# Mutating a nanobody against an ascorbate-specific EIIA protein

The starting design was a 126-residue nanobody modelled against the ascorbate-specific PTS system EIIA component from Bacillota. Structures and changes in binding alike were computed, not measured in the lab.

Target sequence: MLLDRVTLEDIEVNLKAEDWREAIQMSARLLLERGAIKESYIDGMIQSVENNGPYIVIAKHIALAHTRPEFGVIHGGLTFATLADGVAFGSDMFDPVKLIITLAATDSESHLEVLSELAEVLMDEEKVTRLIEANSSQAFYDELTKEG

Starting nanobody: DVQLVESGGGLVQAGGSLRVSCAASGRTSVKPLMGWFRQAPGKEREFVAAILWFNGVAYYADSVKGRFTISRDSAKNTVYLQMNSLKPEDTAVYYCAAQVYLDLASRGNPDEYDYWGQGTQVTVSS

Numbering runs sequentially along each chain, without an antibody scheme. The binder's CDR1 rested on the target helix bearing Leu112 and Leu115, while CDR2 covered hydrophobic surface around target Ile58. CDR3 reached from target Tyr55 to His111, and its Asp103 formed a salt bridge with target Arg68.

## 1. V57I

Binder Val57, in CDR2, lay against target Phe94. The predicted consequence of V57I was preserved binding. The larger isoleucine found no steady partner, suggesting that the Phe94 contact mattered little. The mutation was not kept.

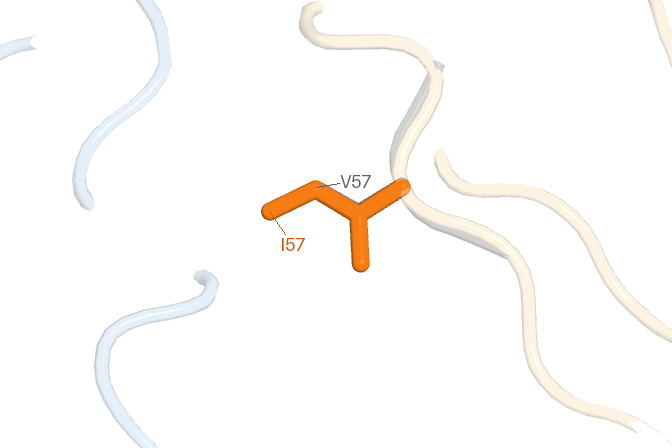
V57I, with the old binder overlaid on the new pose, the old side chain gray and the new orange; target residues, blue in other close-ups, are too distant to draw. Dashes in these pictures mark polar contacts in a single prediction; the text goes by what most predictions agree on, which may be fewer bonds.

## 2. K31V, L52F, F54Y and Y101Q

Binder Lys31 had no steady contact, Leu52 and Phe54 shared target Ile58, and Tyr101 lay against target Pro69 and His111. This variant looked like a worse binder in the prediction than the best design so far and was dropped. Its pose was uncertain, and no single mutation could be blamed.

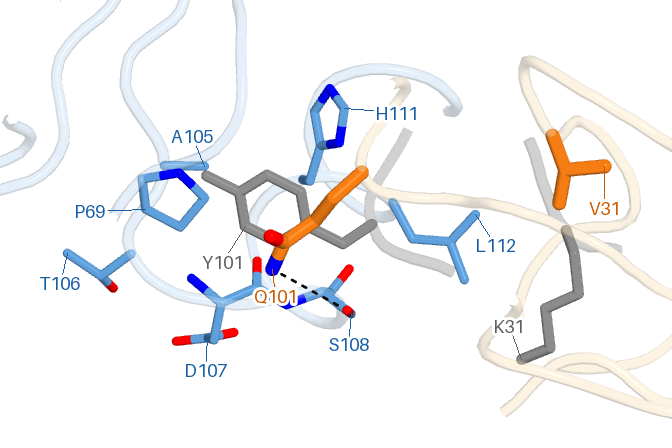
Y101Q and K31V, with target Pro69, Asp107, His111 and Leu112.

## 3. L104I

Binder Leu104, in CDR3, touched target Tyr55 and His66. Given L104I, the nanobody was expected to bind about the same, so leucine stayed. Ile104 retained only Tyr55, but binder Leu102 picked up target His66 and binder Tyr101 hydrogen-bonded to the target's Thr67 backbone, perhaps evening out the loss.

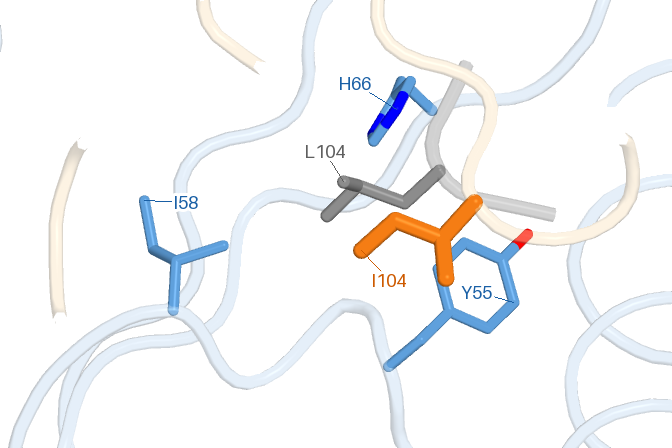
L104I, with target Tyr55, Ile58 and His66.

## 4. F54E

Binder Phe54, in CDR2, covered target Ile58, Ala119 and Leu122. In the model, F54E left the nanobody far worse at binding, and it was rejected. No reliable pose emerged, but a carboxylate would plausibly be costly to bury against these nonpolar side chains.

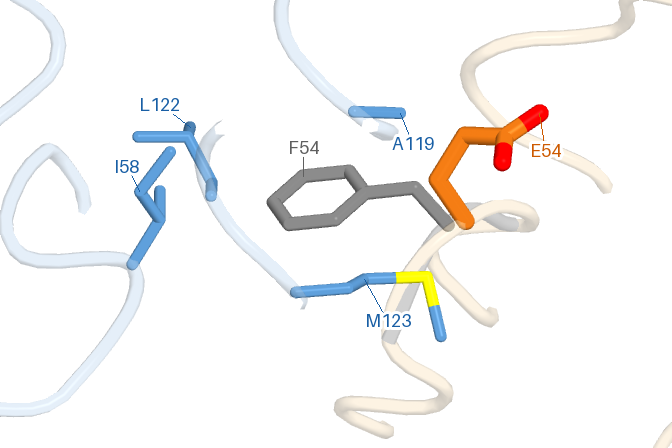
F54E overlaid on the earlier pose, with target Ile58, Ala119, Leu122 and Met123.

## 5. Y101G

Binder Tyr101, in CDR3, nestled among target Pro69, Ala105, Asp107 and His111 and hydrogen-bonded to the backbone of that alanine. With Y101G, predicted affinity fell, so tyrosine stayed. The variant could not be placed confidently; glycine probably gave up the ring's packing and loosened the loop.

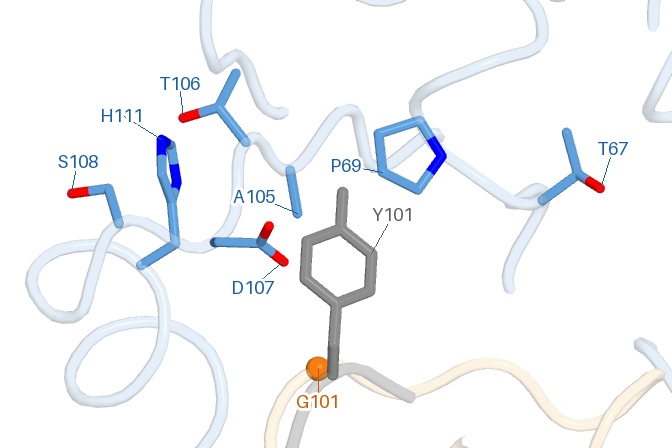
Y101G, with target Pro69, Ala105, Asp107 and His111.

## 6. F54H, Y59H, Y101H and E112L

Binder Phe54 and Tyr101 held the contacts just described, while Tyr59 grazed target Tyr55 and Glu112 grazed target Arg68. The predicted consequence of mutating all four was weakened binding, and the set was discarded. The pose was unresolved. Smaller, more polar histidines may have filled the aromatic sites poorly, though no mutation was tested alone.

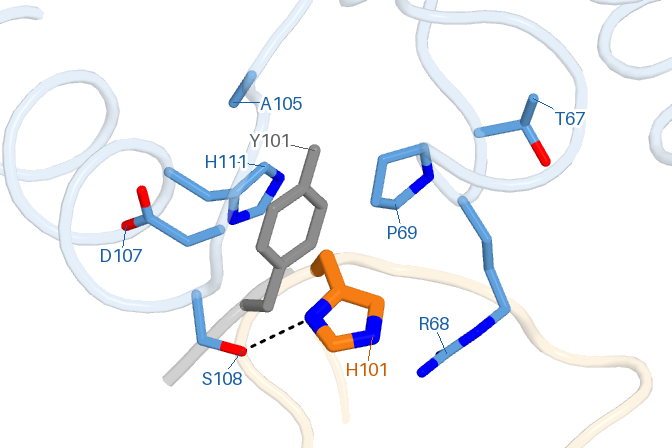
Y101H, with target Arg68, Pro69, Asp107 and His111.

## 7. P32K

Binder Pro32, in CDR1, sat on target Leu112 and Leu115. The modelled P32K variant looked like a much worse binder and was set aside. It had no dependable pose, but a long, charged side chain seemed ill suited to a pair of leucines.

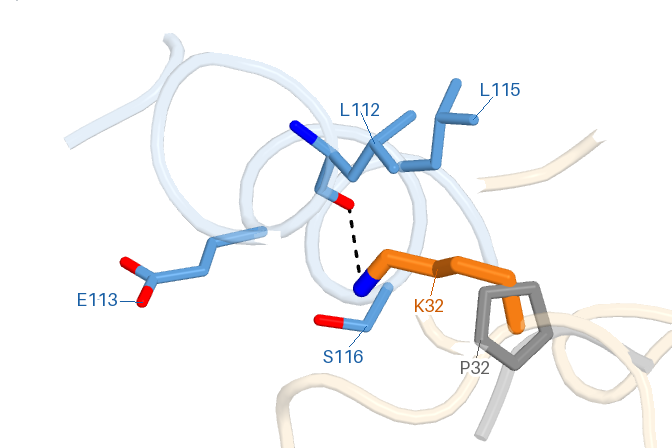
P32K, with target Leu112, Glu113, Leu115 and Ser116.

## 8. Y101D

This mutation again removed the binder's Tyr101 ring from between target Pro69 and His111. Given Y101D, the nanobody was expected to bind far worse, and the change was dropped. No pose could be trusted. Aspartate fared worse than glycine had, possibly because it added a charge near target Asp107 besides losing the ring.

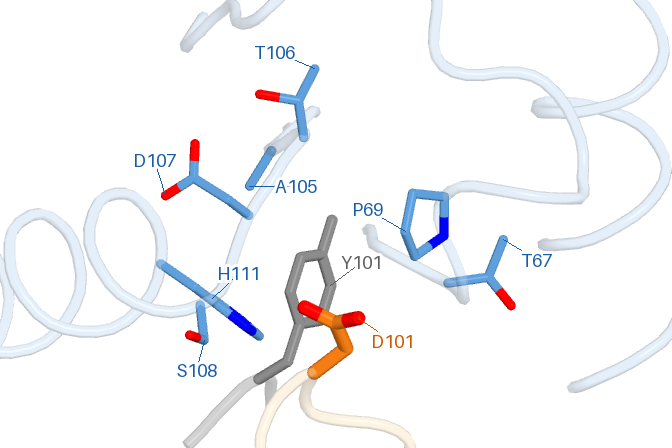
Y101D, with target Pro69, Ala105, Asp107 and His111.

## 9. L102N

Binder Leu102, in CDR3, touched target Leu115, and its backbone hydrogen-bonded to target His111. In the model, L102N left the nanobody worse at binding and was not kept. The pose was uncertain. Since asparagine could still offer the backbone bond, lost hydrophobic packing was the likelier cause.

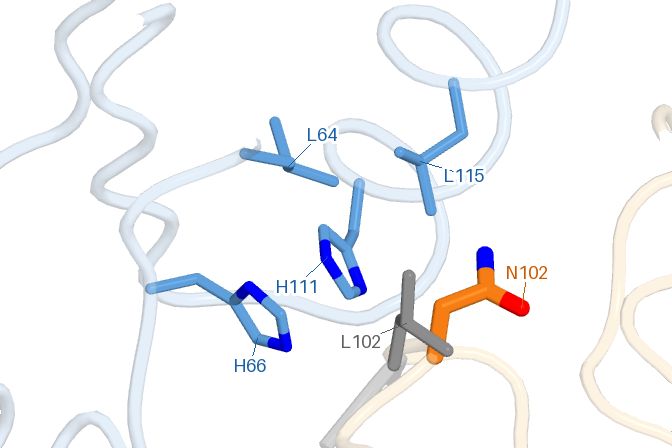
L102N overlaid on the earlier pose, with target Leu64, His66, His111 and Leu115.

## 10. P32I

Here isoleucine replaced binder Pro32, the partner of target Leu112 and Leu115. Predicted affinity was lowered, and proline stayed. No convincing pose emerged. Isoleucine cost less than lysine had, suggesting that nonpolar character helped but that proline's compact shape or rigid backbone also mattered.

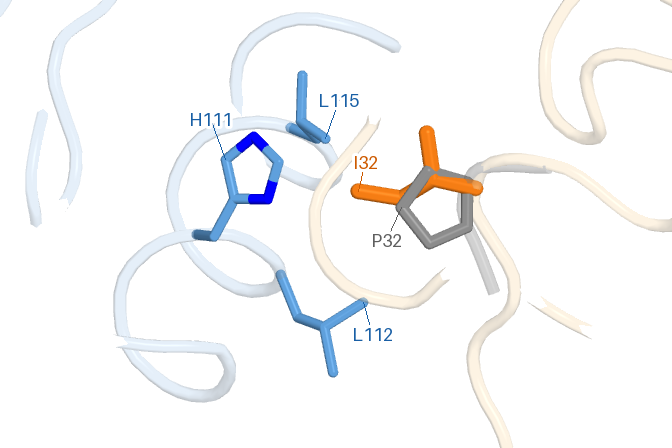
P32I overlaid on the earlier pose, with target His111, Leu112 and Leu115.

## 11. T28G

Binder Thr28, in CDR1, had no lasting contact with the target. The predicted consequence of T28G was strengthened binding, making this the best design so far. Gly28 only brushed target Ser116, but the binder's Val30 backbone now hydrogen-bonded to that serine. Binder Leu52 and Phe54 also reached target Tyr55 and Leu64, respectively. Glycine may have acted indirectly by letting the loops settle differently.

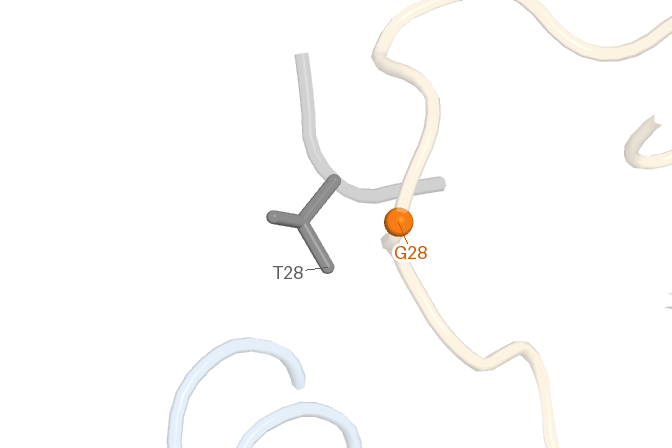
T28G, with the old binder overlaid on the new pose and no target residue near enough to draw.

## 12. L104I

In the Gly28 design, binder Leu104 touched target Asn52 and Tyr55. The L104I variant looked like a better binder in the prediction and was carried forward. Ile104 kept both partners, and binder Leu102 gained a backbone hydrogen bond to target Thr67, although binder Val30 lost its bond to target Ser116 and its contact with Leu115. The same mutation had been neutral in design 3, so its value apparently depended on the surrounding loops.

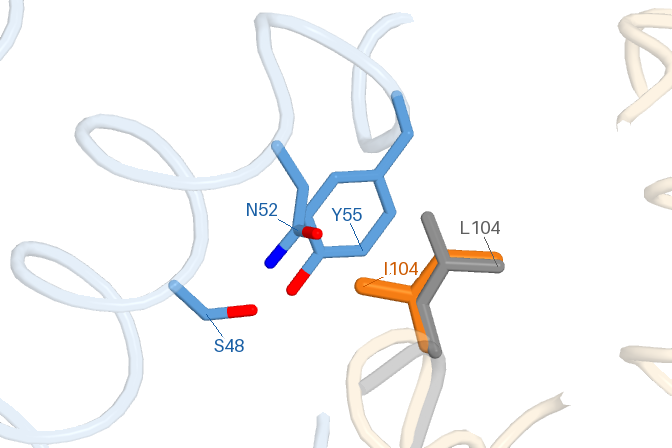
L104I, with target Ser48, Asn52 and Tyr55.

## 13. L52N, Y101F, L102I and N109D

Binder Leu52 touched target Tyr55, and binder Tyr101 hydrogen-bonded to the backbones of target Asp107 and Ser108. Binder Leu102 contacted target Tyr55, His66 and Thr67, while binder Asn109 had no steady partner. Given all four mutations, the nanobody was expected to bind far worse, and none was kept.

Asn52 of the binder bonded to the target's Tyr55 backbone, and Asp109 remained unengaged. Phe101 still packed but lacked tyrosine's hydrogen bonds, and Ile102 retained only target Tyr55. These losses probably contributed, in unknown shares.

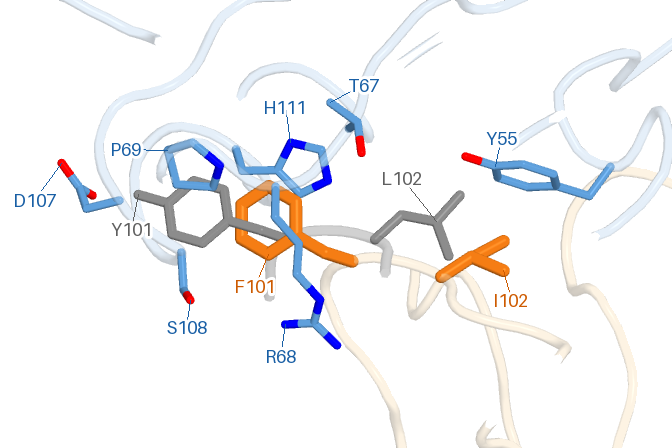
Y101F and L102I, with target Tyr55, Thr67, Pro69, Ser108 and His111.

## 14. V30E

Binder Val30, in CDR1, leaned on target Ser116. In the model, V30E left the nanobody worse at binding and was rejected. Glu30 merely skimmed target Leu112, the pose shifted, and binder Arg27 lost a salt bridge to target Glu113. Valine may have helped seat CDR1 on this helix.

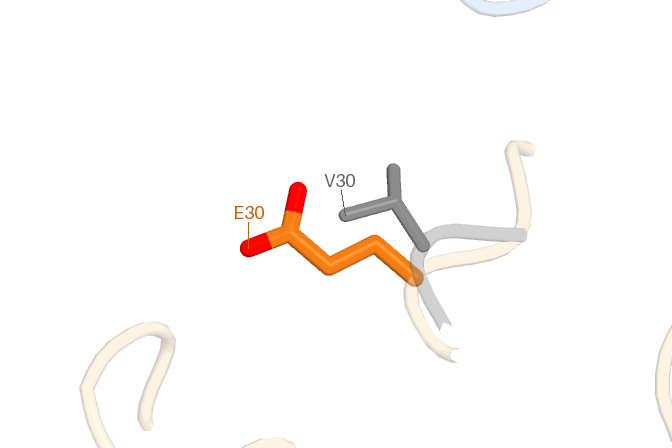
V30E, with the old binder overlaid on the new pose and no target residue near enough to draw.

## 15. V100D

Binder Val100, in CDR3, touched target Ser108 and Leu112, and its backbone bonded to target His111. With V100D, predicted affinity fell sharply, so valine stayed. Asp100 kept only Ser108 in a shifted pose, and several CDR1 contacts disappeared. A charge beside target Leu112 was probably unfavorable.

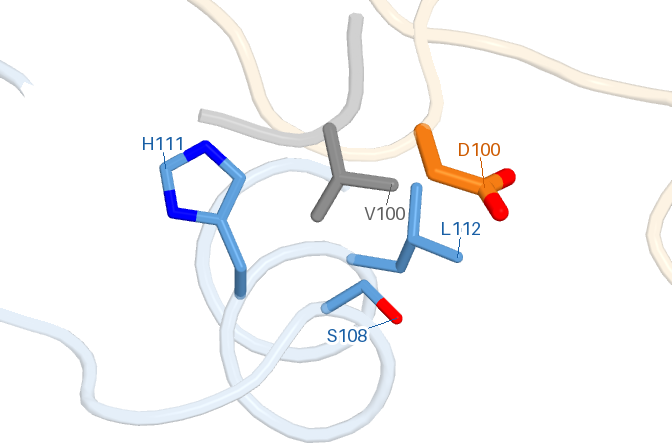
V100D, with target Ser108, His111 and Leu112.

## 16. V30S

Serine next replaced binder Val30, the neighbor of target Ser116. The predicted consequence was greatly weakened binding, and the mutation was dropped. Ser30 made only glancing contact with target Leu115, Ser116 and Ala119. Both polar replacements hinted at a preference for valine's nonpolar bulk, but the contacts did not explain so large a loss.

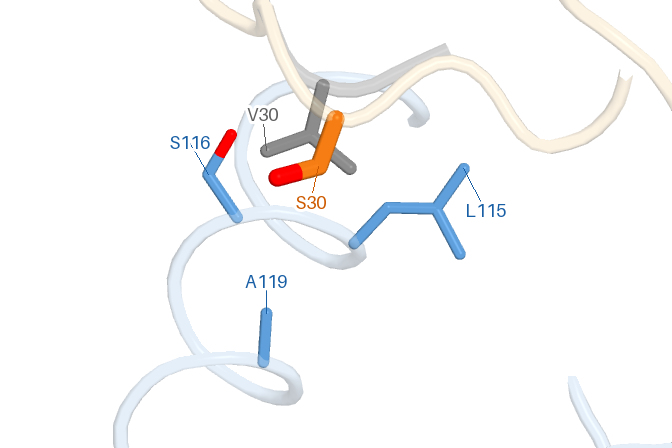
V30S, with target Leu115, Ser116 and Ala119.

## 17. G28T, N55F, A105G and E112Y

Binder Gly28 grazed target Leu112 and Ser116, and binder Asn55 touched target Ile58 while bonding to the backbones of target Tyr55 and Val57. Binder Ala105 brushed target Asn52, and binder Glu112 formed a salt bridge with target Arg68. The modelled variant looked like a far better binder and became the best design so far.

The pose shifted. Binder Phe55 lay against target Ile58, Leu115, Leu118 and Ala119, while binder Phe54 moved onto target Leu112 and Ser116. The Gly105 backbone bonded to target Asn52, Tyr112 rested on target Arg68, and Thr28 grazed target Glu109. Fuller hydrophobic coverage was a plausible cause, but no mutation could be credited alone.

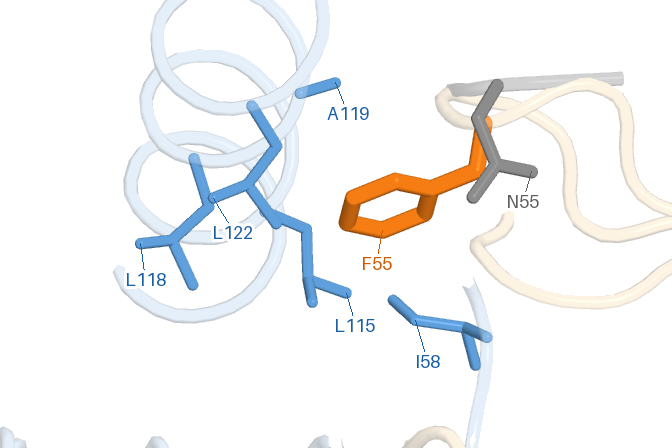
N55F, with the old binder overlaid on the new pose, beside target Ile58, Leu115, Leu118, Ala119 and Leu122.

## 18. Y101G

Binder Tyr101 now touched target Pro69, Ala105 through Ser108, and His111, bonding to the backbones of target Thr106 and Ser108. Given Y101G, the nanobody was expected to bind far worse, so tyrosine stayed. Gly101 scarcely reached target His111, and binder Phe55 lost target Leu115. The tyrosine apparently anchored this pose too.

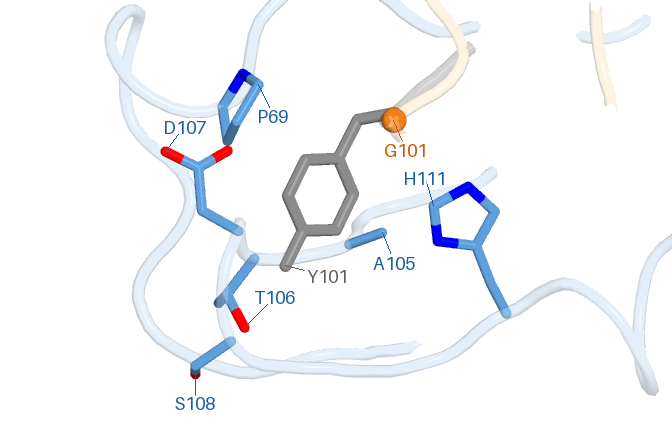
Y101G, with target Pro69, Thr106, Ser108 and His111.

## What this target wants from a binder

Design 17 was the best overall, with a confidently modelled interface and far better predicted binding than the start. It carried N55F, L104I, A105G and E112Y, position 28 having returned to threonine.

Final nanobody: DVQLVESGGGLVQAGGSLRVSCAASGRTSVKPLMGWFRQAPGKEREFVAAILWFFGVAYYADSVKGRFTISRDSAKNTVYLQMNSLKPEDTAVYYCAAQVYLDIGSRGNPDYYDYWGQGTQVTVSS

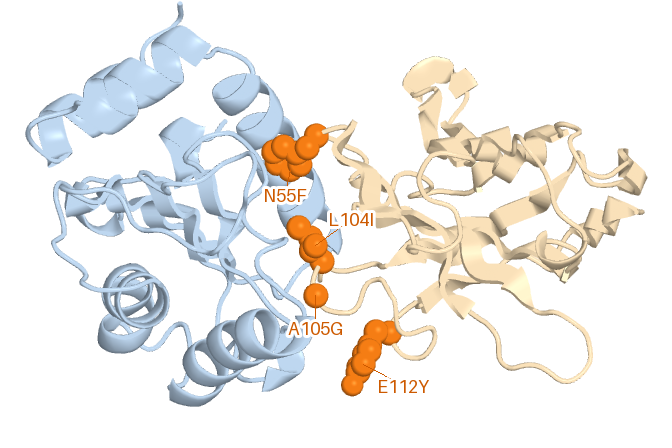
The final complex, with the target pale blue, the binder pale orange and side chains that differ from the start as orange spheres.

The predictions favored tyrosine at binder position 101, packing between target Pro69 and His111 and hydrogen-bonding to the nearby backbone. They also favored nonpolar cover for target Ile58 and the helix around Leu115: compact Pro32, aliphatic Val100 and Leu102, and aromatic Phe54. Binder Phe55, Gly105 and Tyr112 were supported only as a group, together with the return of Thr28, while the benefit of Ile104 beside target Tyr55 depended on context. Binder Asp103 paired with target Arg68 in both the starting and final designs but was never varied.

The predictions disfavored removing the binder's Tyr101 ring, replacing Pro32, and putting charged or polar side chains at binder positions 30, 54, 100 or 102. Overall, they favored well-fitted hydrophobic side chains backed by hydrogen bonds involving the backbone.